# Nanobody variants against the Listeria protein LMHCC_0668

The target is UPF0398 protein LMHCC_0668 from Listeria monocytogenes serotype 4a.

Target sequence: MKSIAVTGYKNFELGIFKKDADEAVYIKETIKRHLLPLVEDGLEWVIISGQLGIELWAGDVVAELKEEYPIKLAILEPFEKQSANWNEANQLWANEVLEKADYHAFITKRPYESPAQFAARDGFIIDNTDGALLVYDLEKEGSPKFFYDRALQAKEQANYYLECIDFYALQEVVDDMNQTF

Starting nanobody, numbered sequentially along the chain: QVQLQESGGGLVQPGGSLRLSCAASGFTVSDYAMSWVRQAPGEGREWVSGISDDEGDTDYADSVKGRFTIARDNVKNTLYLLMDSLKSDDTAVYYCAKPNKDKSLTEAWDRWSWGQGTQVTVSS

Modelled complex:
Amino acid sequence: MKSIAVTGYKNFELGIFKKDADEAVYIKETIKRHLLPLVEDGLEWVIISGQLGIELWAGDVVAELKEEYPIKLAILEPFEKQSANWNEANQLWANEVLEKADYHAFITKRPYESPAQFAARDGFIIDNTDGALLVYDLEKEGSPKFFYDRALQAKEQANYYLECIDFYALQEVVDDMNQTF
Amino acid sequence: QVQLQESGGGLVQPGGSLRLSCAASGFTVSDYAMSWVRQAPGEGREWVSGISDDEGDTDYADSVKGRFTIARDNVKNTLYLLMDSLKSDDTAVYYCAKPNKDKSLTEAWDRWSWGQGTQVTVSS
């Protein structure tokens, strides 16, 4: 597997409002633990759409991993000016992640006009990656549901890799890190 | 005890406007990063907008940017969502949400205190 999409909940869905909140340590470690085996097996690209929350935290993780591994970050935004009206801290976060990207493009080359642009993003990403890693719990539906449903179809119709990190998996990392003191 | 009471929903035509209110008791709204969240029939909850606990920084889902405005009145301890240029896709139950800082990640939606919600229906 050469390329993987990473997506998941928005930070607000998790009740987390700052990129460096205490919970972010556990989220980033969980993403890292799931990416590392794939990197060791030849993963070259992580693809995100630049959405707040899990995707930007995944971008932070890839930026750290690039220091030791030949892994690259691609950011495929659904439309232009995605972050332009975000608050100042979130714009800074998005820009910091963008500065670490090896590739950046817009799926639709215009600003937001309709939900169809999110569907176009999801379709393009799934068609141009070997799999997806989602921070998403099937019992706690949220914004990742739309990507998940489409990725599941790709898995059932082809050899598309799909892994979901649920809240149980997140809690296991929380418990493990608190035992390493 | 934390209580959140949403109001101001109703039936509106496309292009119309509504103002949602969330009266809060048992806590001070300016001490928390408050959110509006919506849930359409048969779908998961979608975060709509948030306002920070400090300088009142605001943020919006891409689907509502430029049409919705979050605000709060600290004297009345009330959160608002001003909705303009409504579309059929905006039809949902809208919830006011307060974060629960003491909940773990495994308690997902328990990390939020919710109101009962107010129905917004946009139909031609």

All structures here are predicted, and all binding outcomes are computed from them rather than measured.

## CDR2 position 59 and the CDR3 loop

Variant 1 introduces D59T and T106H into the starting design, the first incumbent. Binder D59 rests against target F12, and T106 hydrogen-bonds to target Q171. By the model, the variant is far less likely to bind. It has no reliable placement on the target, so contacts cannot show which mutation is responsible.

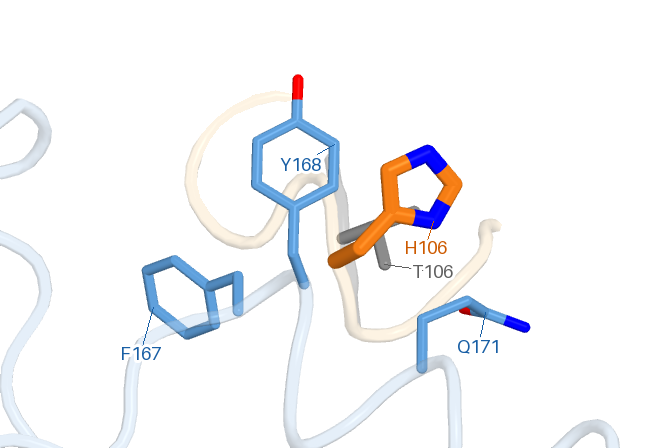
T106H is shown near target F167, Y168 and Q171, with the old side chain gray, the new one orange and target residues blue. The close-ups each come from a single predicted structure, whose polar contacts are dashed; a bond that most other predictions lack is treated as absent in the text.

Variant 2 combines S35G, D59E and W112L. Binder S35 grazes target F12, which D59 also touches, while W112 lies against target G15 and F17 and hydrogen-bonds to the E13 backbone. Predicted binding becomes less likely, and the pose is uncertain. Leucine lacks tryptophan's broad ring and side-chain hydrogen-bond donor, which may contribute.

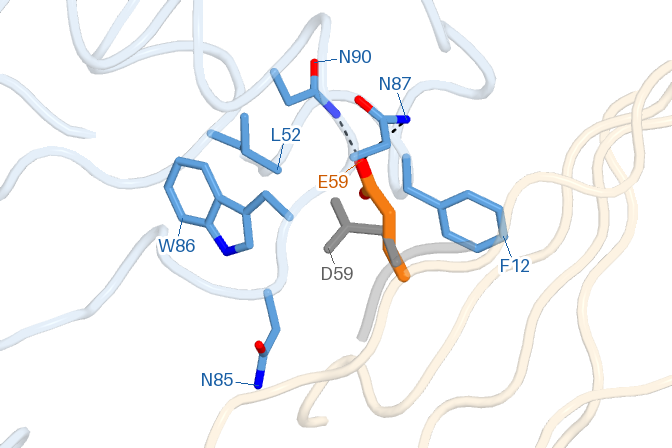
D59E is shown with target F12, L52, W86 and N87.

Variant 3 carries S104D, L105V and W109F in CDR3. The original residues respectively brush target Q171, contact target E23 and lean on target K140. The model finds this variant much less likely to bind and gives no dependable pose. Smaller side chains at 105 and 109 may cover too little of the target.

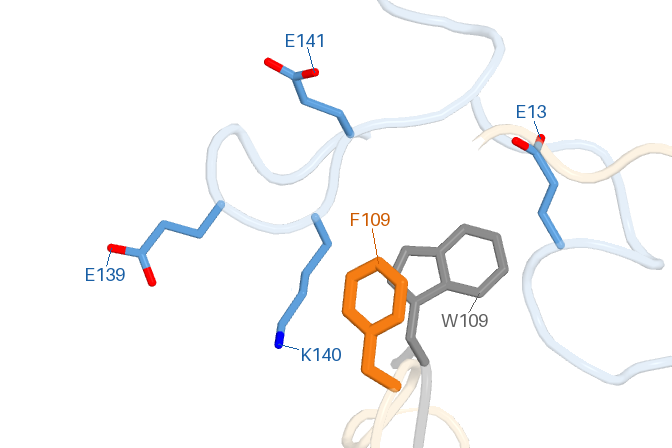
W109F is shown with target E13, E139, K140 and E141.

Variant 4 pairs D59V with W112L, changing the residues that meet target F12 and target E13, G15 and F17, respectively. The modelled likelihood of binding falls sharply, with no clear pose. Variant 2 shares W112L and suffers less, so keeping an acid at 59 may help, although S35G confounds the comparison.

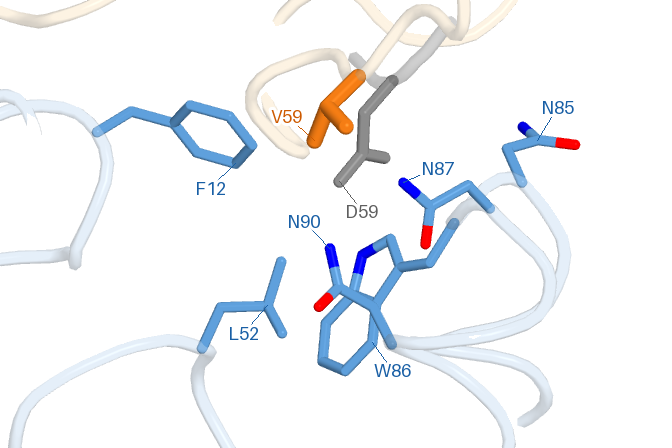
D59V is shown with target F12, L52, N87 and N90.

Variant 5 makes L105I, T106V and W112F, at positions contacting target E23, target Q171 and target E13, G15 and F17, respectively. It is about as likely to bind as the incumbent, by the model, and is not adopted. Binder I105 now also reaches target I16 and I27. V106 loses the hydrogen bond but touches target L170 and Q171, and F112 keeps only target G15. Added nonpolar contact may offset the lost hydrogen bonds.

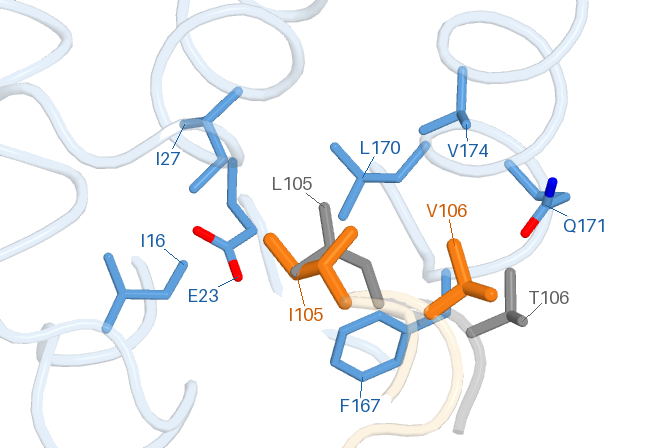
L105I and T106V are shown with target I16, E23, I27, L170 and Q171.

Variant 6 brings together A33W, S104Q and W109Y. Binder A33 sits against target F17, S104 skims target Q171, and W109 meets target K140. Binding is predicted to be far less likely. No trustworthy pose emerges, but tryptophan may be too bulky for the space that alanine occupies.

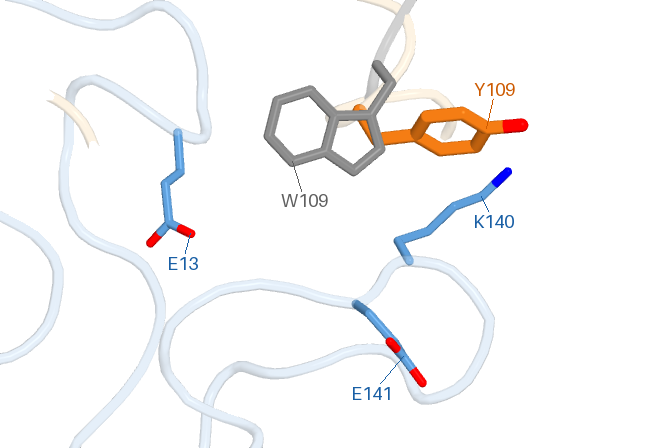
W109Y is shown with target E13, K140 and E141.

Variant 7 contains D59F, A108V and W109Y, replacing residues that touch target F12, F167 and K140, respectively. The model rates it less likely to bind and cannot place it reliably. The larger side chains at 59 and 108 may fit poorly, though their effects cannot be separated from that of W109Y.

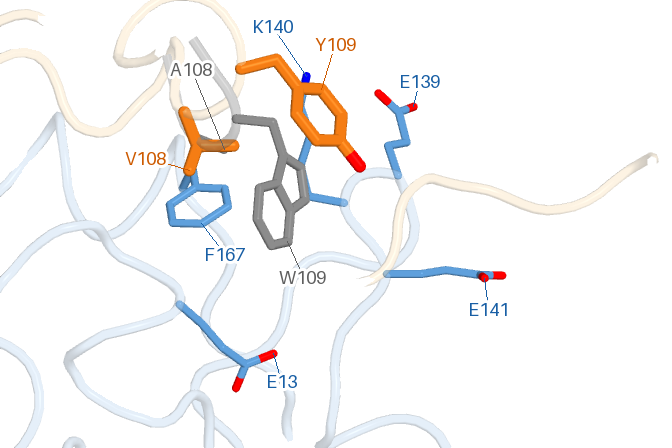
W109Y and A108V are shown with target E139, K140 and F167.

Variant 8 introduces L105I, E107S and A108G. Binder L105 touches target E23, E107 has no stable partner, and A108 rests on target F167. This variant is far more likely to bind, by the model, and becomes the incumbent with all three mutations.

Binder I105 contacts target I16, E23, I27 and L170, S107 remains unpartnered, and G108 only grazes target K140 and F167. Framework K65 gains contacts with target Y112 and F118. Since L105I brings no net gain in variant 5, its companions probably matter: glycine may let the loop settle, and serine removes a negative charge.

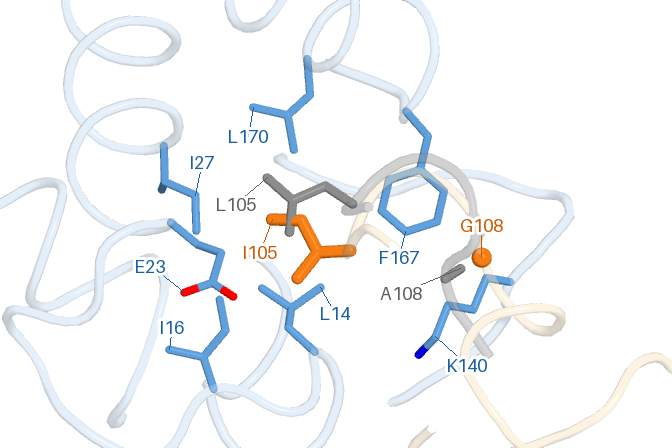
L105I and A108G are shown with target I16, E23, I27, K140, F167 and L170.

Variant 9 applies D59W, T106S and G108A to the new incumbent. Here D59 touches target F12 and forms a salt bridge with target K10, T106 meets target L170 and hydrogen-bonds to Q171, and G108 skims target K140 and F167. The result is much less likely to bind, according to the model. Its pose is unresolved, but losing the acid at 59 and the flexibility at 108 are plausible costs.

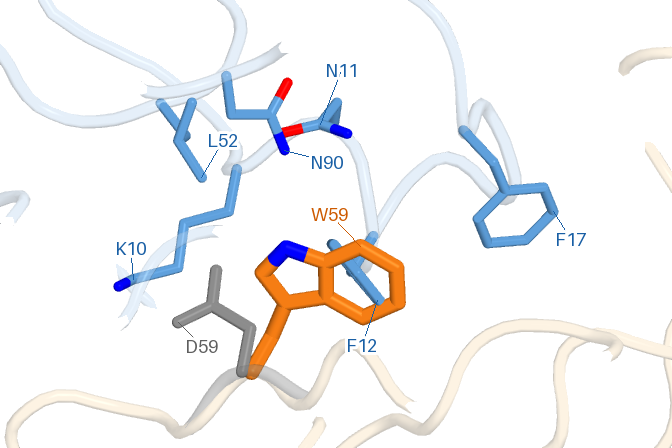
D59W, laid onto the earlier design's pose, is shown with target K10, F12 and F17.

Variant 10 makes P99V, K101P and W112F. Neither P99 nor K101 holds a steady contact in the incumbent, while W112 lies against target G15. The model judges binding more likely, and all three mutations are carried forward. V99 now contacts target G15, F112 only brushes target E13 and K140, and P101 has no stable partner. Valine may take over the tryptophan's packing role while proline stiffens the loop.

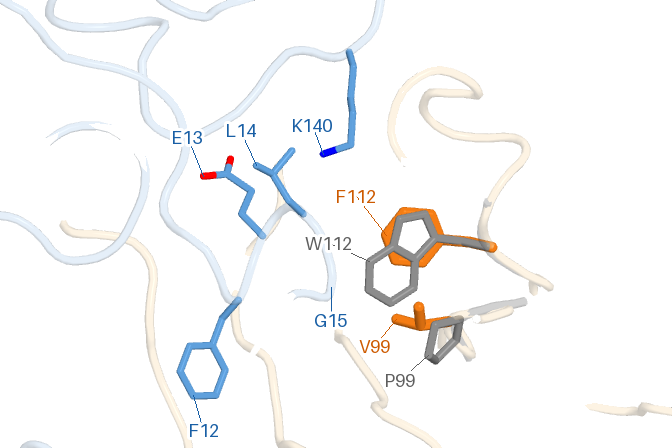
W112F and P99V are shown with target E13, G15 and K140.

## CDR2 position 52 and the CDR3 contacts

Variant 11 combines S52V, T106V and R111Y. Binder S52 touches target F17, and T106 meets target F167, L170 and Q171, hydrogen-bonding to the last. R111 bonds to the target G15 backbone and forms a salt bridge with target E23. Binding becomes far less likely in the model, with no credible pose. T106V is tolerated in variant 5, so suspicion falls more on the lost arginine charge or on crowding at 52.

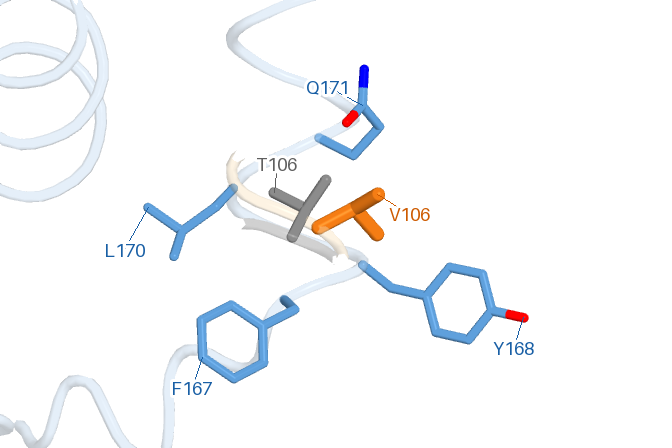
T106V is shown with target F167, Y168, L170 and Q171.

Variant 12 restores starting residues through V99P, I105L and S107E. V99 touches target G15, I105 contacts target I16, E23, I27 and L170, and S107 has no steady partner. By the model, this combination is far less likely to bind. P99 meets target F17 instead, L105 trades target I16 and L170 for L14, and E107 stays unpartnered. Binder D57 also exchanges its hydrogen bond to target N87 for one to N90, suggesting that CDR3 influences how CDR2 sits.

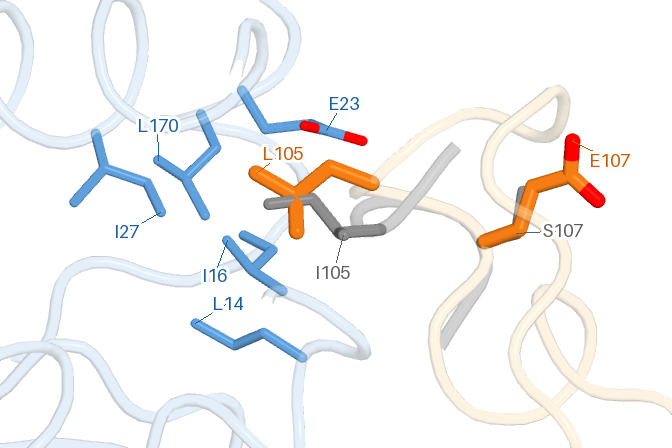
I105L and S107E are shown with target L14, I16, E23, I27 and L170.

Variant 13 carries S52A, D59G and W109P. S52 contacts target F17, D59 pairs with target K10 and touches F12, and W109 lies on target K140 while hydrogen-bonding to the E139 backbone. The computed likelihood of binding drops steeply. A52 keeps its contact, but G59 hardly reaches target F12 and P109 has no lasting partner. The cost therefore probably arises at 59, 109 or both.

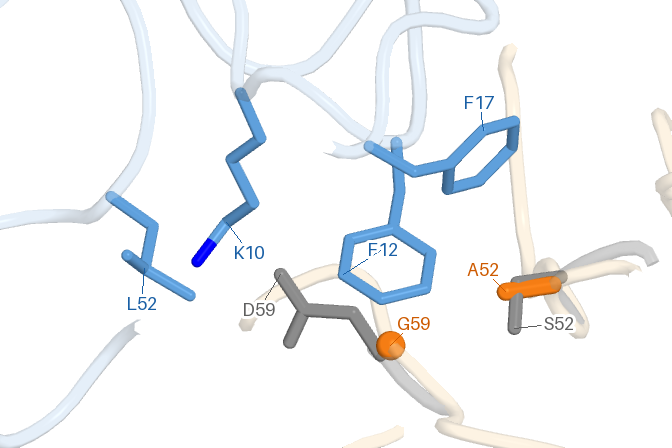
S52A and D59G are shown with target K10, F12, F17 and L52.

## The middle of CDR2 and other loop positions

Variant 14 pairs D57Y with W109R. Binder D57 touches target F12 and hydrogen-bonds to target N87, while W109 engages target E139 and K140. The model considers the variant less likely to bind. Y57 keeps both neighbours and hydrogen-bonds instead to target N11 and N90, but R109 finds no stable contact. A positive side chain is probably a poor substitute for an aromatic ring beside target K140.

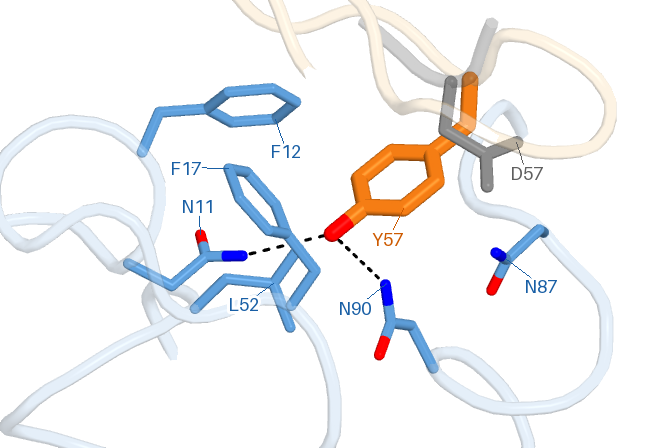
D57Y is shown with target N11, F12, N87 and N90.

Variant 15 introduces V29F in CDR1 and D54K in CDR2, where neither original residue steadily touches the target. It is more likely to bind, by the model, and both mutations enter the incumbent. The new residues also lack steady contacts, and binder D59 loses its salt bridge with target K10. The contacts do not explain the gain.

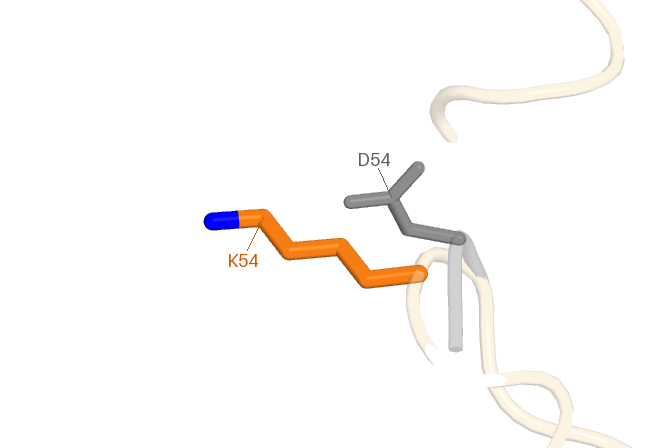
D54K is shown with no target residue close enough to be drawn.

Variant 16 makes I51V and D57E. I51 grazes target F12, and D57 contacts target F12 and N87, with a hydrogen bond to the latter. Binding is less likely in the prediction. Both replacements preserve those contacts, while binder T106 loses target F167 and D59 regains its salt bridge. The longer glutamate may shift the pose, but the cause is unclear.

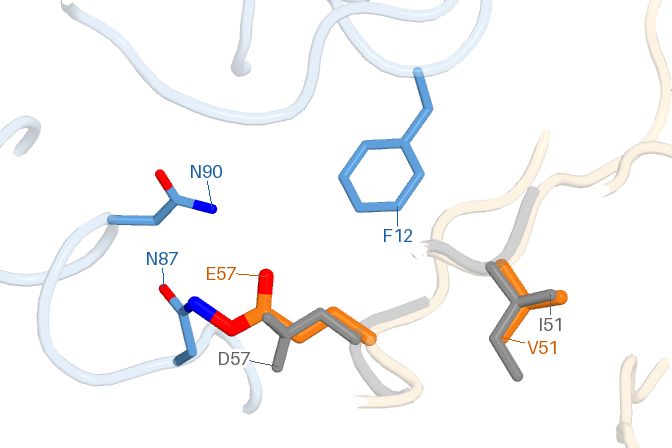
D57E and I51V are shown with target F12, N87 and N90.

## The surfaces around target F12 and F167

Variant 17 combines G50F, I105G and T106N. G50 lightly touches target F12, I105 contacts target I16, E23 and I27, and T106 engages target F167, L170 and Q171. The model makes this variant far less likely to bind and offers no reliable pose. Glycine removes the side chain that packs at 105, and phenylalanine may crowd position 50, so several costs could add up.

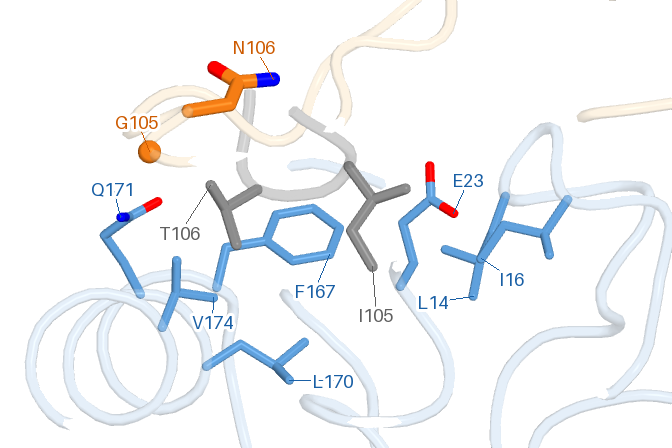
I105G and T106N, laid onto the earlier design's pose, are shown with target I16, E23, F167, L170 and Q171.

Variant 18 introduces A33Q and G108L. A33 rests against target F17, while G108 skims target K140 and F167. Predicted binding is much less likely. Q33 adds a hydrogen bond to the target F12 backbone, and L108 contacts target L14 and F167. However, binder I105 loses target I16, and T106 loses target F167 and L170, suggesting that the added bulk displaces CDR3.

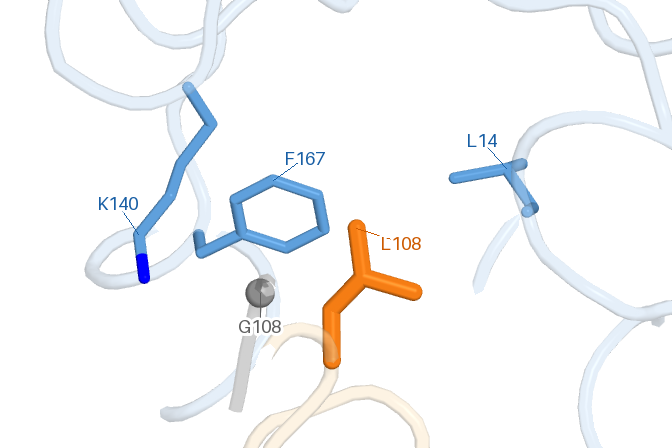
G108L is shown with target L14, K140 and F167.

## The whole interface

Variant 15 is the best design overall and, by the model, is far more likely to bind than the start. It carries V29F, D54K, P99V, K101P, L105I, E107S, A108G and W112F, and its interface is predicted with confidence.

Final sequence: QVQLQESGGGLVQPGGSLRLSCAASGFTFSDYAMSWVRQAPGEGREWVSGISDKEGDTDYADSVKGRFTIARDNVKNTLYLLMDSLKSDDTAVYYCAKVNPDKSITSGWDRFSWGQGTQVTVSS

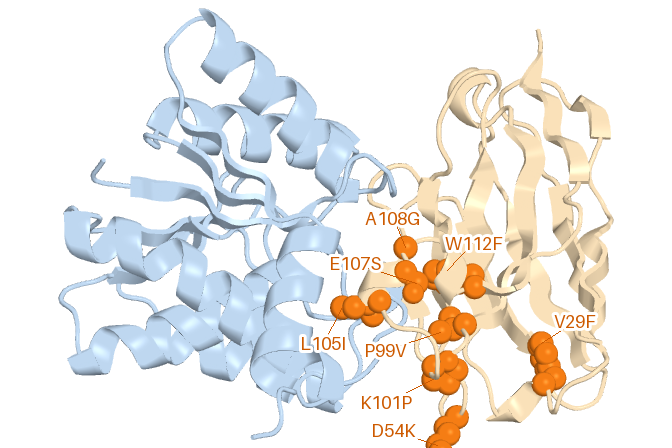
The final complex is shown with the target pale blue, the binder pale orange and side chains that differ from the start as orange spheres.

In CDR3, the predictions favor isoleucine at 105 against target I16, E23 and I27, and threonine at 106, which both touches target F167 and L170 and hydrogen-bonds to Q171. They favor tryptophan at 109 against target K140, and arginine at 111 to pair with target E23 and bond to the L14 and G15 backbone. Glycine at 108 and valine at 99, beside target G15, accompany the gains.

Outside CDR3, the favored design keeps small residues at 33 and 52 against target F17, and aspartates at 57 and 59 beside target F12, with D57 bonding to target N87. The framework contributes too: W47 lies on target K10, F12 and E13, D62 forms salt bridges with target K10 and R121, and K65 contacts target F79, Y112 and F118.

The predictions disfavor variants that add bulk at 33, 50 or 108, shorten the side chain at 105, or replace binder D57, D59, W109 or R111. Because no mutation is tested alone, these preferences are inferred from combinations.